The target is the small subunit of assimilatory nitrite reductase (NAD(P)H) from Acidobacteriota.

Target sequence: MSWIRITNAADFPLREGRAVTLGGEEIAIFNLGERFLAVSNRCPHRGGPLADGILSGDSVVCPLHAWKVCLTSGEVKRPPEQDACARTFPVKVVDGVVHVQWAAVQAEAA

Starting minibinder sequence: GEPFMHDEYFDFDEEFSDEEKELYIRRSIRVLRRLVKISSPERAEHYRRLVRELTRILNSGESIERKIEAFKAARRRFWRKYGAPYPFNQ

Computed backbone of the complex, before any changes:
């Protein structure tokens, strides 16, 4: 597992998401103010881009079909009782730069 | 009834301010515009029509509640006729 340098934290407006690609995988990174959270950019429903969603607490609401996905666990909160979840990724900020811990479970890292 | 009619459970009143509801509509349009660019000519035509309709709804002088009603109705009609939108190749 390695920490991948993304970009300056200042490039992430408060309570917005940005998508990045690591090893062919799209990852949505969200600035929640006190911390950053990252999940797969593909909504568990039908692949809607979670980075374009609207934050609701520690969750995001997908812009295609309004599924609500928890950013800390990847769990679908709405609708209830869904087995599918979004993959989550550890995030840290070092010297004002966002880093994501990415594991090569599918494709090679970029 | 399709099992994918979940947007009828969408409850903006519990989660979103009026500003966030309009933002959601704008984000939906933005994503659909991207789908136009990456879809087959046939699906792109369907998405273009939906983008035009949602843009008119967003830019209307209607209350936010009427905008949301129209937005949900337009998406429901699209889903029934053409199936759920997909952000990448299927």
């Amino acid at each position: 597992m390695s920490w991948i340098r993304i970009t300056n934290a200042a490039d992430f407006p408060l309570r917005e998401g940005r998508a990045v690609t690591l090893g062919g995988e799209e990852i949505a990174i969200f600035n929640l103010g006190e911390r950053f959270l990252a999940v797969s950019n593909r909504c568990p429903h039908r692949g809607g881009p979670l980075a374009d969603g609207i934050l609701s607490g520690d969750s995001v609401v997908c812009p295609l079909h309004a599924w609500k996905v928890c950013l800390t666990s990847g769990e679908v909160k709405r609708p209830p009782e869904q087995d599918a979840c979004a993959r989550t990724f550890p995030v840290k900020v070092v010297d004002g730069v966002v880093h994501v811990q990415w594991a090569a479970v599918q494709a090679e890292a970029a | 009834g399709e099992p994918f009619m979940h947007d009828e459970y969408f409850d903006f009143d519990e989660e979103f301010s009026d500003e966030e509801k309009e933002l959601y509509i704008r984000r939906s349009i933005r994503v659909l515009r991207r789908l136009v660019k990456i879809s087959s000519p046939e699906r792109a035509e369907h998405y273009r029509r939906l983008v035009r309709e949602l843009t008119r709804i967003l830019n209307s002088g209607e209350s936010i509640e009427r905008k949301i009603e129209a937005f949900k109705a337009a998406r429901r009609r699209f889903w029934r006729k053409y199936g759920a939108p997909y952000p990448f190749n299927q």

Every structure and change in binding described here is a computational prediction, unconfirmed by measurement.

## Mutant 1

Which binds more strongly, the starting design or its Y24F mutant? Neither; they are predicted to be equivalent. Binder Tyr24, on helix 1, packs against target Ile54, Val61, Cys62, Pro63 and Ala66. Phenylalanine keeps that packing but loses the hydrogen bonds to the target backbone, suggesting that the ring matters more than its hydroxyl. The starting sequence remains the working design, and only improvements replace it.

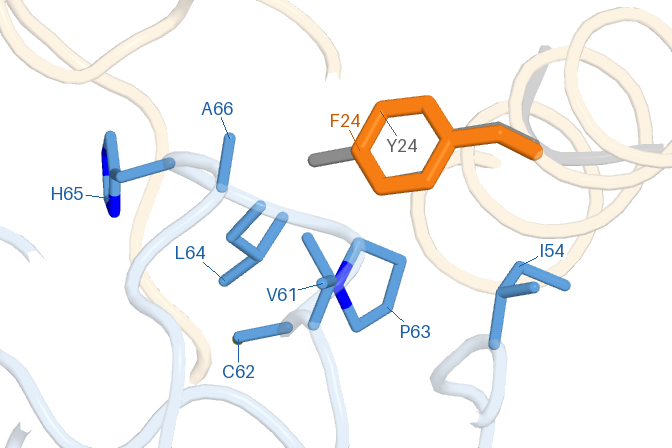
Y24F beside target Ile54 and Val61 through Ala66, with the old side chain gray, the new one orange and target residues blue. In every panel, a dashed line is a polar contact in that particular model; the text counts only contacts that most of the models share.

## Mutant 2

What does F10Y do to binding? Predicted binding holds steady. Binder loop residue Phe10 rests against target Val61, Ala66 and Arg78, whereas tyrosine only grazes His65 and Ala66. Binder Phe12 gains packing against target Ala66, which may compensate.

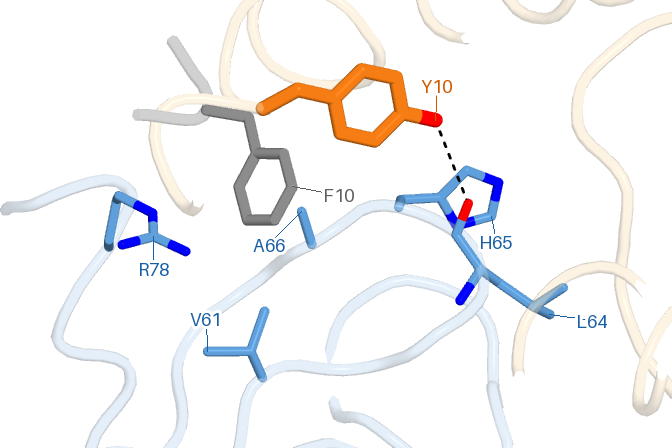
F10Y with target Val61, His65, Ala66 and Arg78.

## Mutant 3

Should we expect F16V to improve the binder? No, expect a decline. Binder loop residue Phe16 covers target Ile54 and Val61, while valine scarcely reaches Ile54. Despite new contacts from neighbouring binder residues, this hydrophobic patch seems to need a larger side chain.

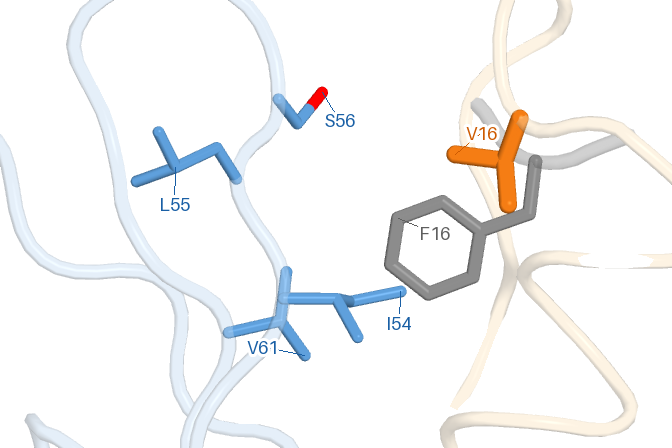
F16V with target Ile54, Ser56 and Val61.

## Mutant 4

Does E15Q/R75Y/Y86M affect binding at all? Not really; the prediction is neutral. Binder position 15 loses its salt bridges to target Lys68 and Arg78, and position 75 its hydrogen bond to the target's Leu64 backbone. Methionine preserves binder Tyr86's packing against target Arg46. New packing by binder Pro87 and Phe88 may offset the losses.

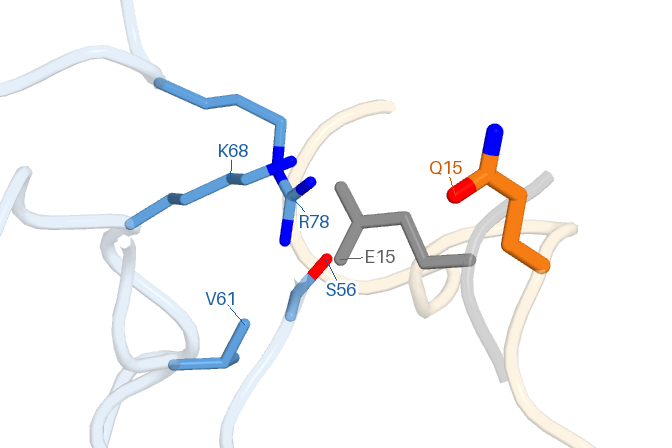
E15Q with target Ser56, Lys68 and Arg78.

## Mutant 5

How does P85K/P87I/F88M rank against the working design? Their predicted binding is similar. The binder's tail gives up proline contacts with target His65 and Gly47, while its new Met88 settles against target Leu64 in a shifted pose. The tail appears to have alternative ways to sit.

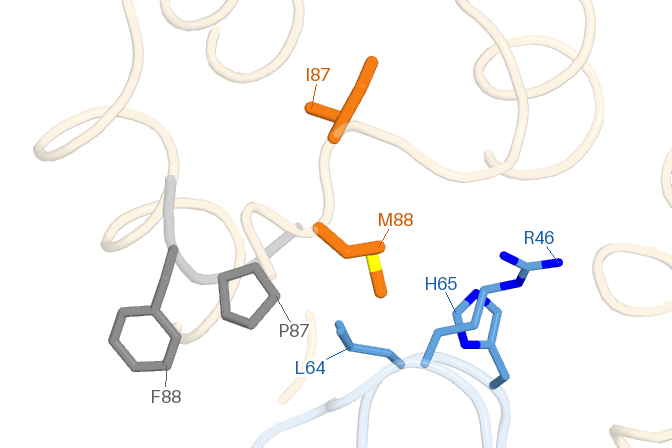
P87I/F88M near target Arg46, Leu64 and His65, with the old binder overlaid on the new pose.

## Mutant 6

What happens to binding with S28A? Nothing notable is predicted. Binder Ser28, on helix 1, hydrogen-bonds to the backbone of target Pro63. Alanine has no hydroxyl and only brushes that residue, so the bond seems dispensable.

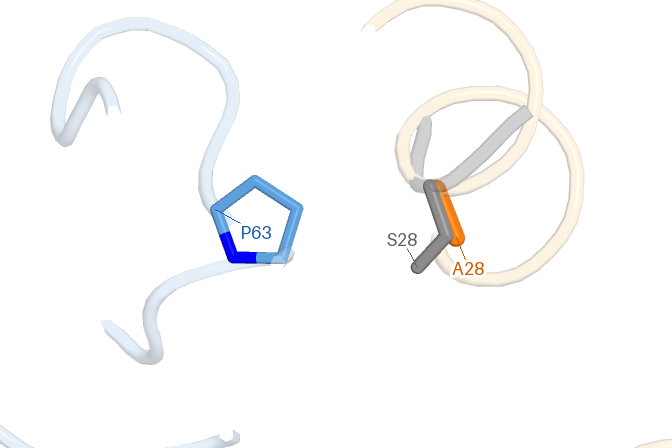
S28A beside target Pro63.

## Mutant 7

If we introduce H6F/E8G/P85I, should the binder improve? Yes, improvement is expected, and this becomes the working design. Binder position 6 leaves target Trp67, and position 8 has no stable contact before or after. Binder Ile85 packs against target Leu64, whereas proline lay against His65. That hydrophobic pairing may help, as may glycine's flexibility, but no edit can be credited alone.

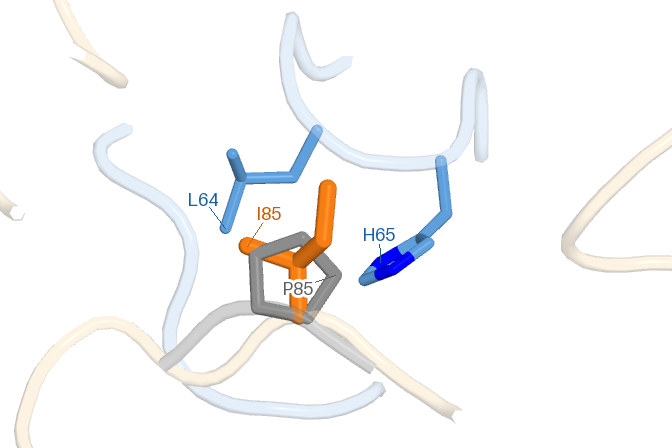
P85I with target Leu64 and His65.

## Mutant 8

Does F4V do anything to binding? Not really, according to the prediction. Neither side chain at this position in the binder's opening loop holds a lasting contact with the target, which probably explains the tolerance.

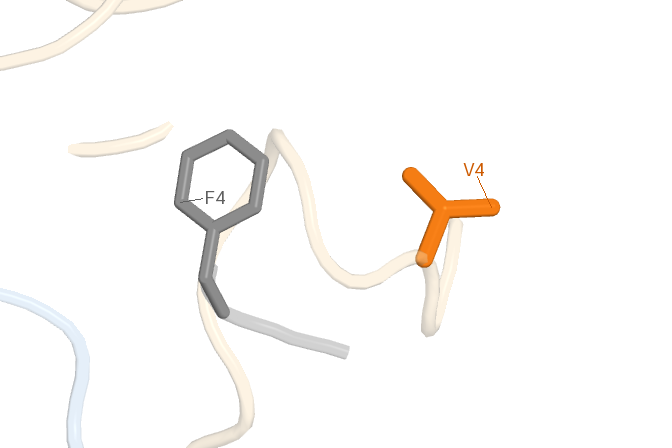
F4V, with the old binder overlaid on the new pose and no target residue close enough to draw.

## Mutant 9

Which binds more strongly, Y24H/R30N/P87N or the working design? The prediction favors the working design. Binder His24 retains only target Pro63 from tyrosine's broad footprint. Binder Asn30 loses arginine's salt bridge to target Asp52, and Asn87 gives up proline's packing against target Arg46, Gly47 and Leu64. The pose shifts, and any of these losses could contribute.

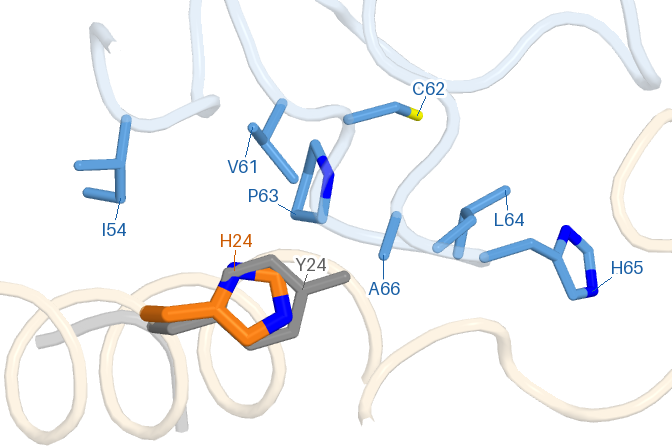
Y24H with target Ile54, Cys62, Pro63 and Ala66.

## Mutant 10

What does E15Q do on its own? Computed binding holds steady. Neutral glutamine loses the binder loop's salt bridges from Glu15 to target Lys68 and Arg78, and its hydrogen bond to Ser56. Binder Asp13 picks up target Ser56 and Lys68, so a nearby acid may stand in.

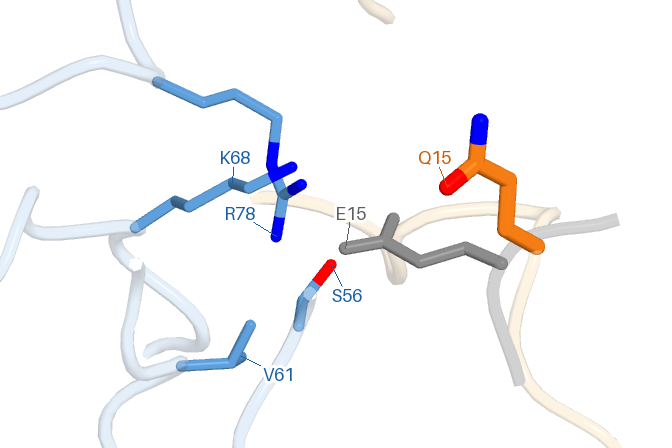
E15Q with target Ser56, Val61, Lys68 and Arg78.

## Mutant 11

Would L23Q make a better binder? No, expect no meaningful change. Binder Leu23, on helix 1, lies against target Ile54. Glutamine keeps that contact, plausibly through the nonpolar stem of its side chain.

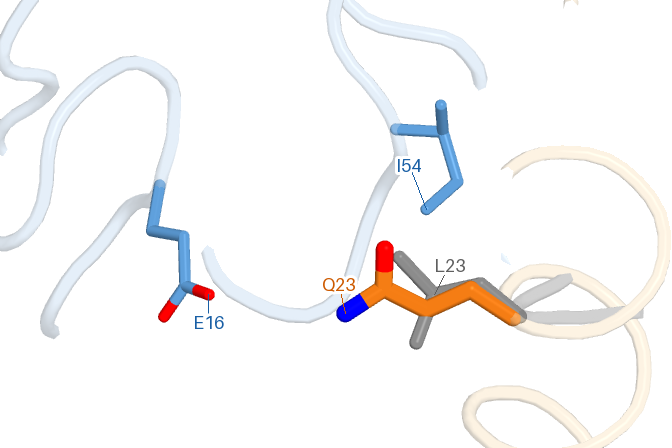
L23Q with target Glu16 and Ile54.

## Mutant 12

Does F16L/Y24H/R27W change binding at all? Yes, it is predicted to weaken it greatly. Binder Leu16 loses the target's Ile54/Val61 patch, binder His24 covers less than tyrosine, and the pose shifts. On helix 1, tryptophan still packs against the target but lacks binder Arg27's salt bridge to target Glu16 and hydrogen bonds to the Asp52 and Gly53 backbone. Bulk seems a poor substitute for that network, though the edits cannot be separated.

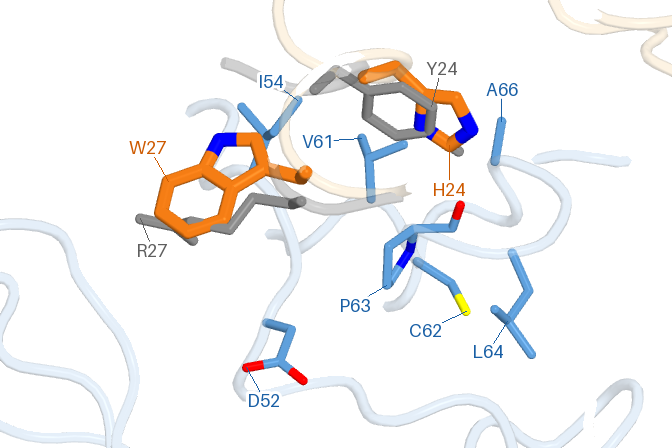
Y24H/R27W with target Asp52, Ile54, Pro63 and Ala66.

## Mutant 13

How does F4M/E15Y/L23A compare with the working design? The working design is predicted to bind more strongly. Binder position 4 stays off the target, Tyr15 loses glutamate's polar contacts, and Ala23 hardly reaches target Ile54. Since E15Q is tolerated, the lost packing at 23 or tyrosine's bulk at 15 may be responsible.

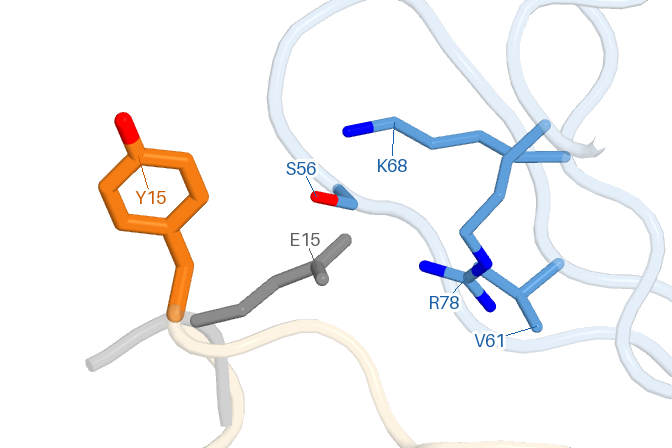
E15Y with target Ser56, Lys68 and Arg78.

## Mutant 14

What does F12L/R27Y/R34Q do to binding? It sharply weakens predicted binding. Binder Leu12 only skims target Val61. Binder Tyr27 packs against target Gly53 and Ile54 without arginine's polar network, and binder Gln34 loses the salt bridge to target Asp52. Removing positive charges from this acidic region is the likely cost.

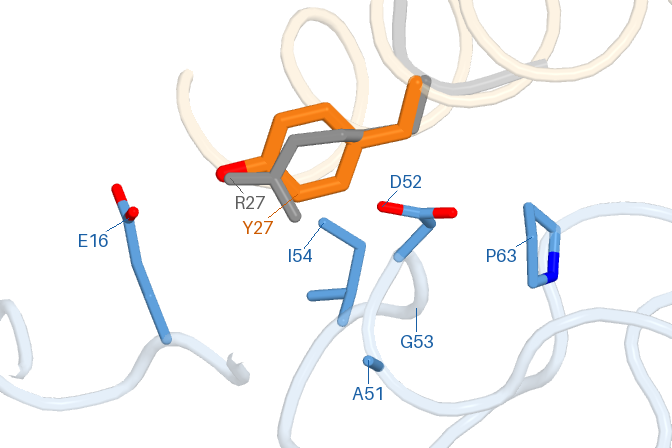
R27Y with target Glu16, Asp52, Gly53 and Ile54.

## Mutant 15

If we introduce F4H/F16V/R34V, should binding improve? No, a decline is expected. Binder position 4 remains free, Val16 makes only glancing contact, and Val34 cannot pair with target Asp52. The pose shifts, and binder Glu15 loses its salt bridges. F16V is unfavorable alone in the starting design, so the cost of losing binder Arg34 remains uncertain.

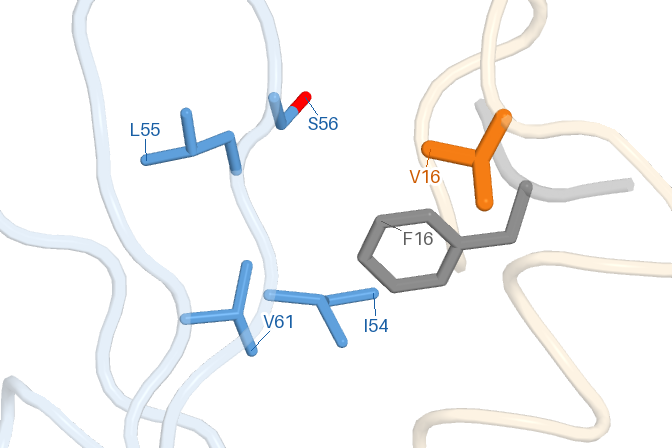
F16V with target Ile54, Ser56 and Val61.

## Mutant 16

Does F12Q/R27H/R34F have any effect on binding? Yes, predicted binding is far weaker. The mutant cannot be placed reliably on the target, so its contacts are unknown. Binder Phe12 has no stable contact to lose, which points tentatively to the removal of binder Arg27 and Arg34, the partners of target Glu16 and Asp52.

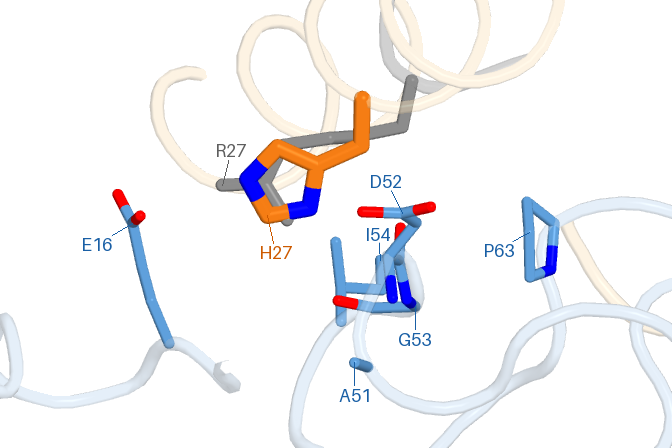
R27H with target Glu16, Asp52, Gly53 and Ile54.

## Mutant 17

Which binds more strongly, W79Y or the working design? The mutant is predicted to be stronger and becomes the working design. Neither aromatic side chain at this helix 3 position touches the target consistently. Binder Glu2 gains a salt bridge to target Arg46, but contacts at the edited site do not explain the improvement.

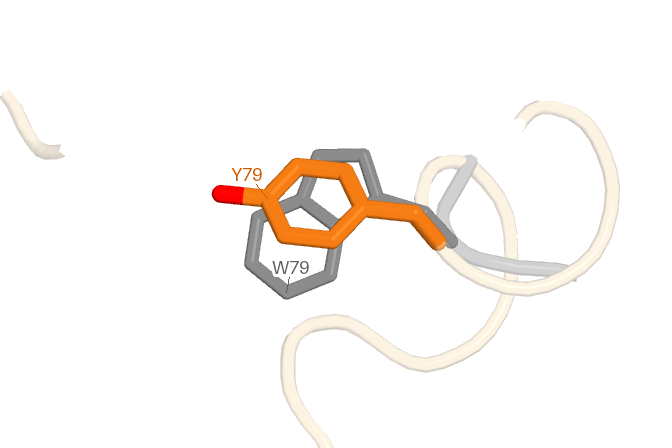
W79Y, with no target residue close enough to draw.

## Mutant 18

What does F6W/F10I/E15K do to binding? It is predicted to weaken it. Binder Phe6 and Phe10 both lie against target Ala66 in the working design; their replacements meet target Pro79 and His65, respectively. Binder Lys15 loses glutamate's contacts and may be repelled by target Lys68 and Arg78. Altered packing and charge reversal could each contribute.

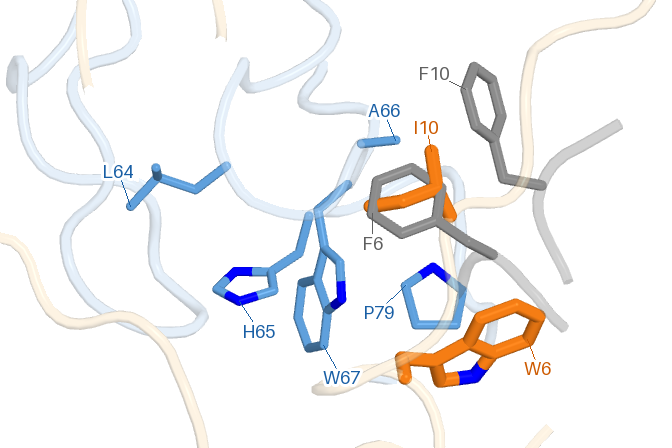
F6W/F10I near target His65, Ala66 and Pro79, with the old binder overlaid on the new pose.

## Mutant 19

Should we expect Y86I to improve the binder? No, expect little change. Binder Tyr86, in the tail, packs against and hydrogen-bonds to target Arg46, which isoleucine only grazes. Binder Glu2 also loses its salt bridge there, suggesting that neither interaction is essential.

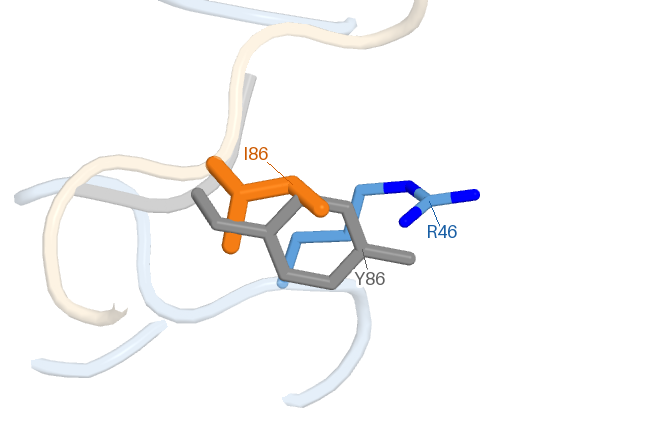
Y86I beside target Arg46.

## What the target wants

The best design overall carries H6F/E8G/W79Y/P85I and is predicted to bind far more strongly than the starting design.

Final sequence: GEPFMFDGYFDFDEEFSDEEKELYIRRSIRVLRRLVKISSPERAEHYRRLVRELTRILNSGESIERKIEAFKAARRRFYRKYGAIYPFNQ

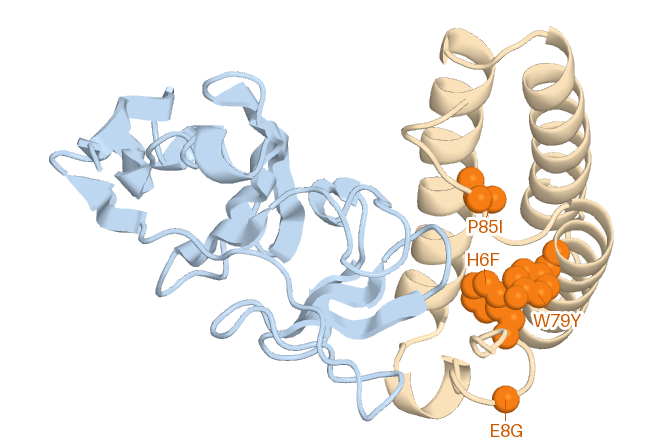
The final complex, with the target pale blue, the binder pale orange and side chains that differ from the start as orange spheres.

The predictions favor large aromatic side chains over the target's hydrophobic surface: binder Phe16 on target Ile54 and Val61, and tyrosine or phenylalanine at binder position 24 against target Cys62, Pro63 and Ala66. Binder Val31 extends this packing to target Pro49 and Leu64, though it is untested.

They also favor arginines along helix 1, with binder Arg27 reaching target Glu16 and the Asp52 and Gly53 backbone, and binder Arg30 and Arg34 pairing with target Asp52. Every large decline involves replacing Arg27, although always alongside other edits.

Elsewhere on the binder, the predictions favor Tyr79 and the combination of Phe6, Gly8 and Ile85. They accept glutamate or glutamine at 15, leucine or glutamine at 23, and some variation at 4, 28 and in the tail. They disfavor shrinking Phe16 and, on the evidence of combined edits, histidine at 24, alanine at 23, lysine or tyrosine at 15, and trading the helix 1 interface arginines for neutral side chains.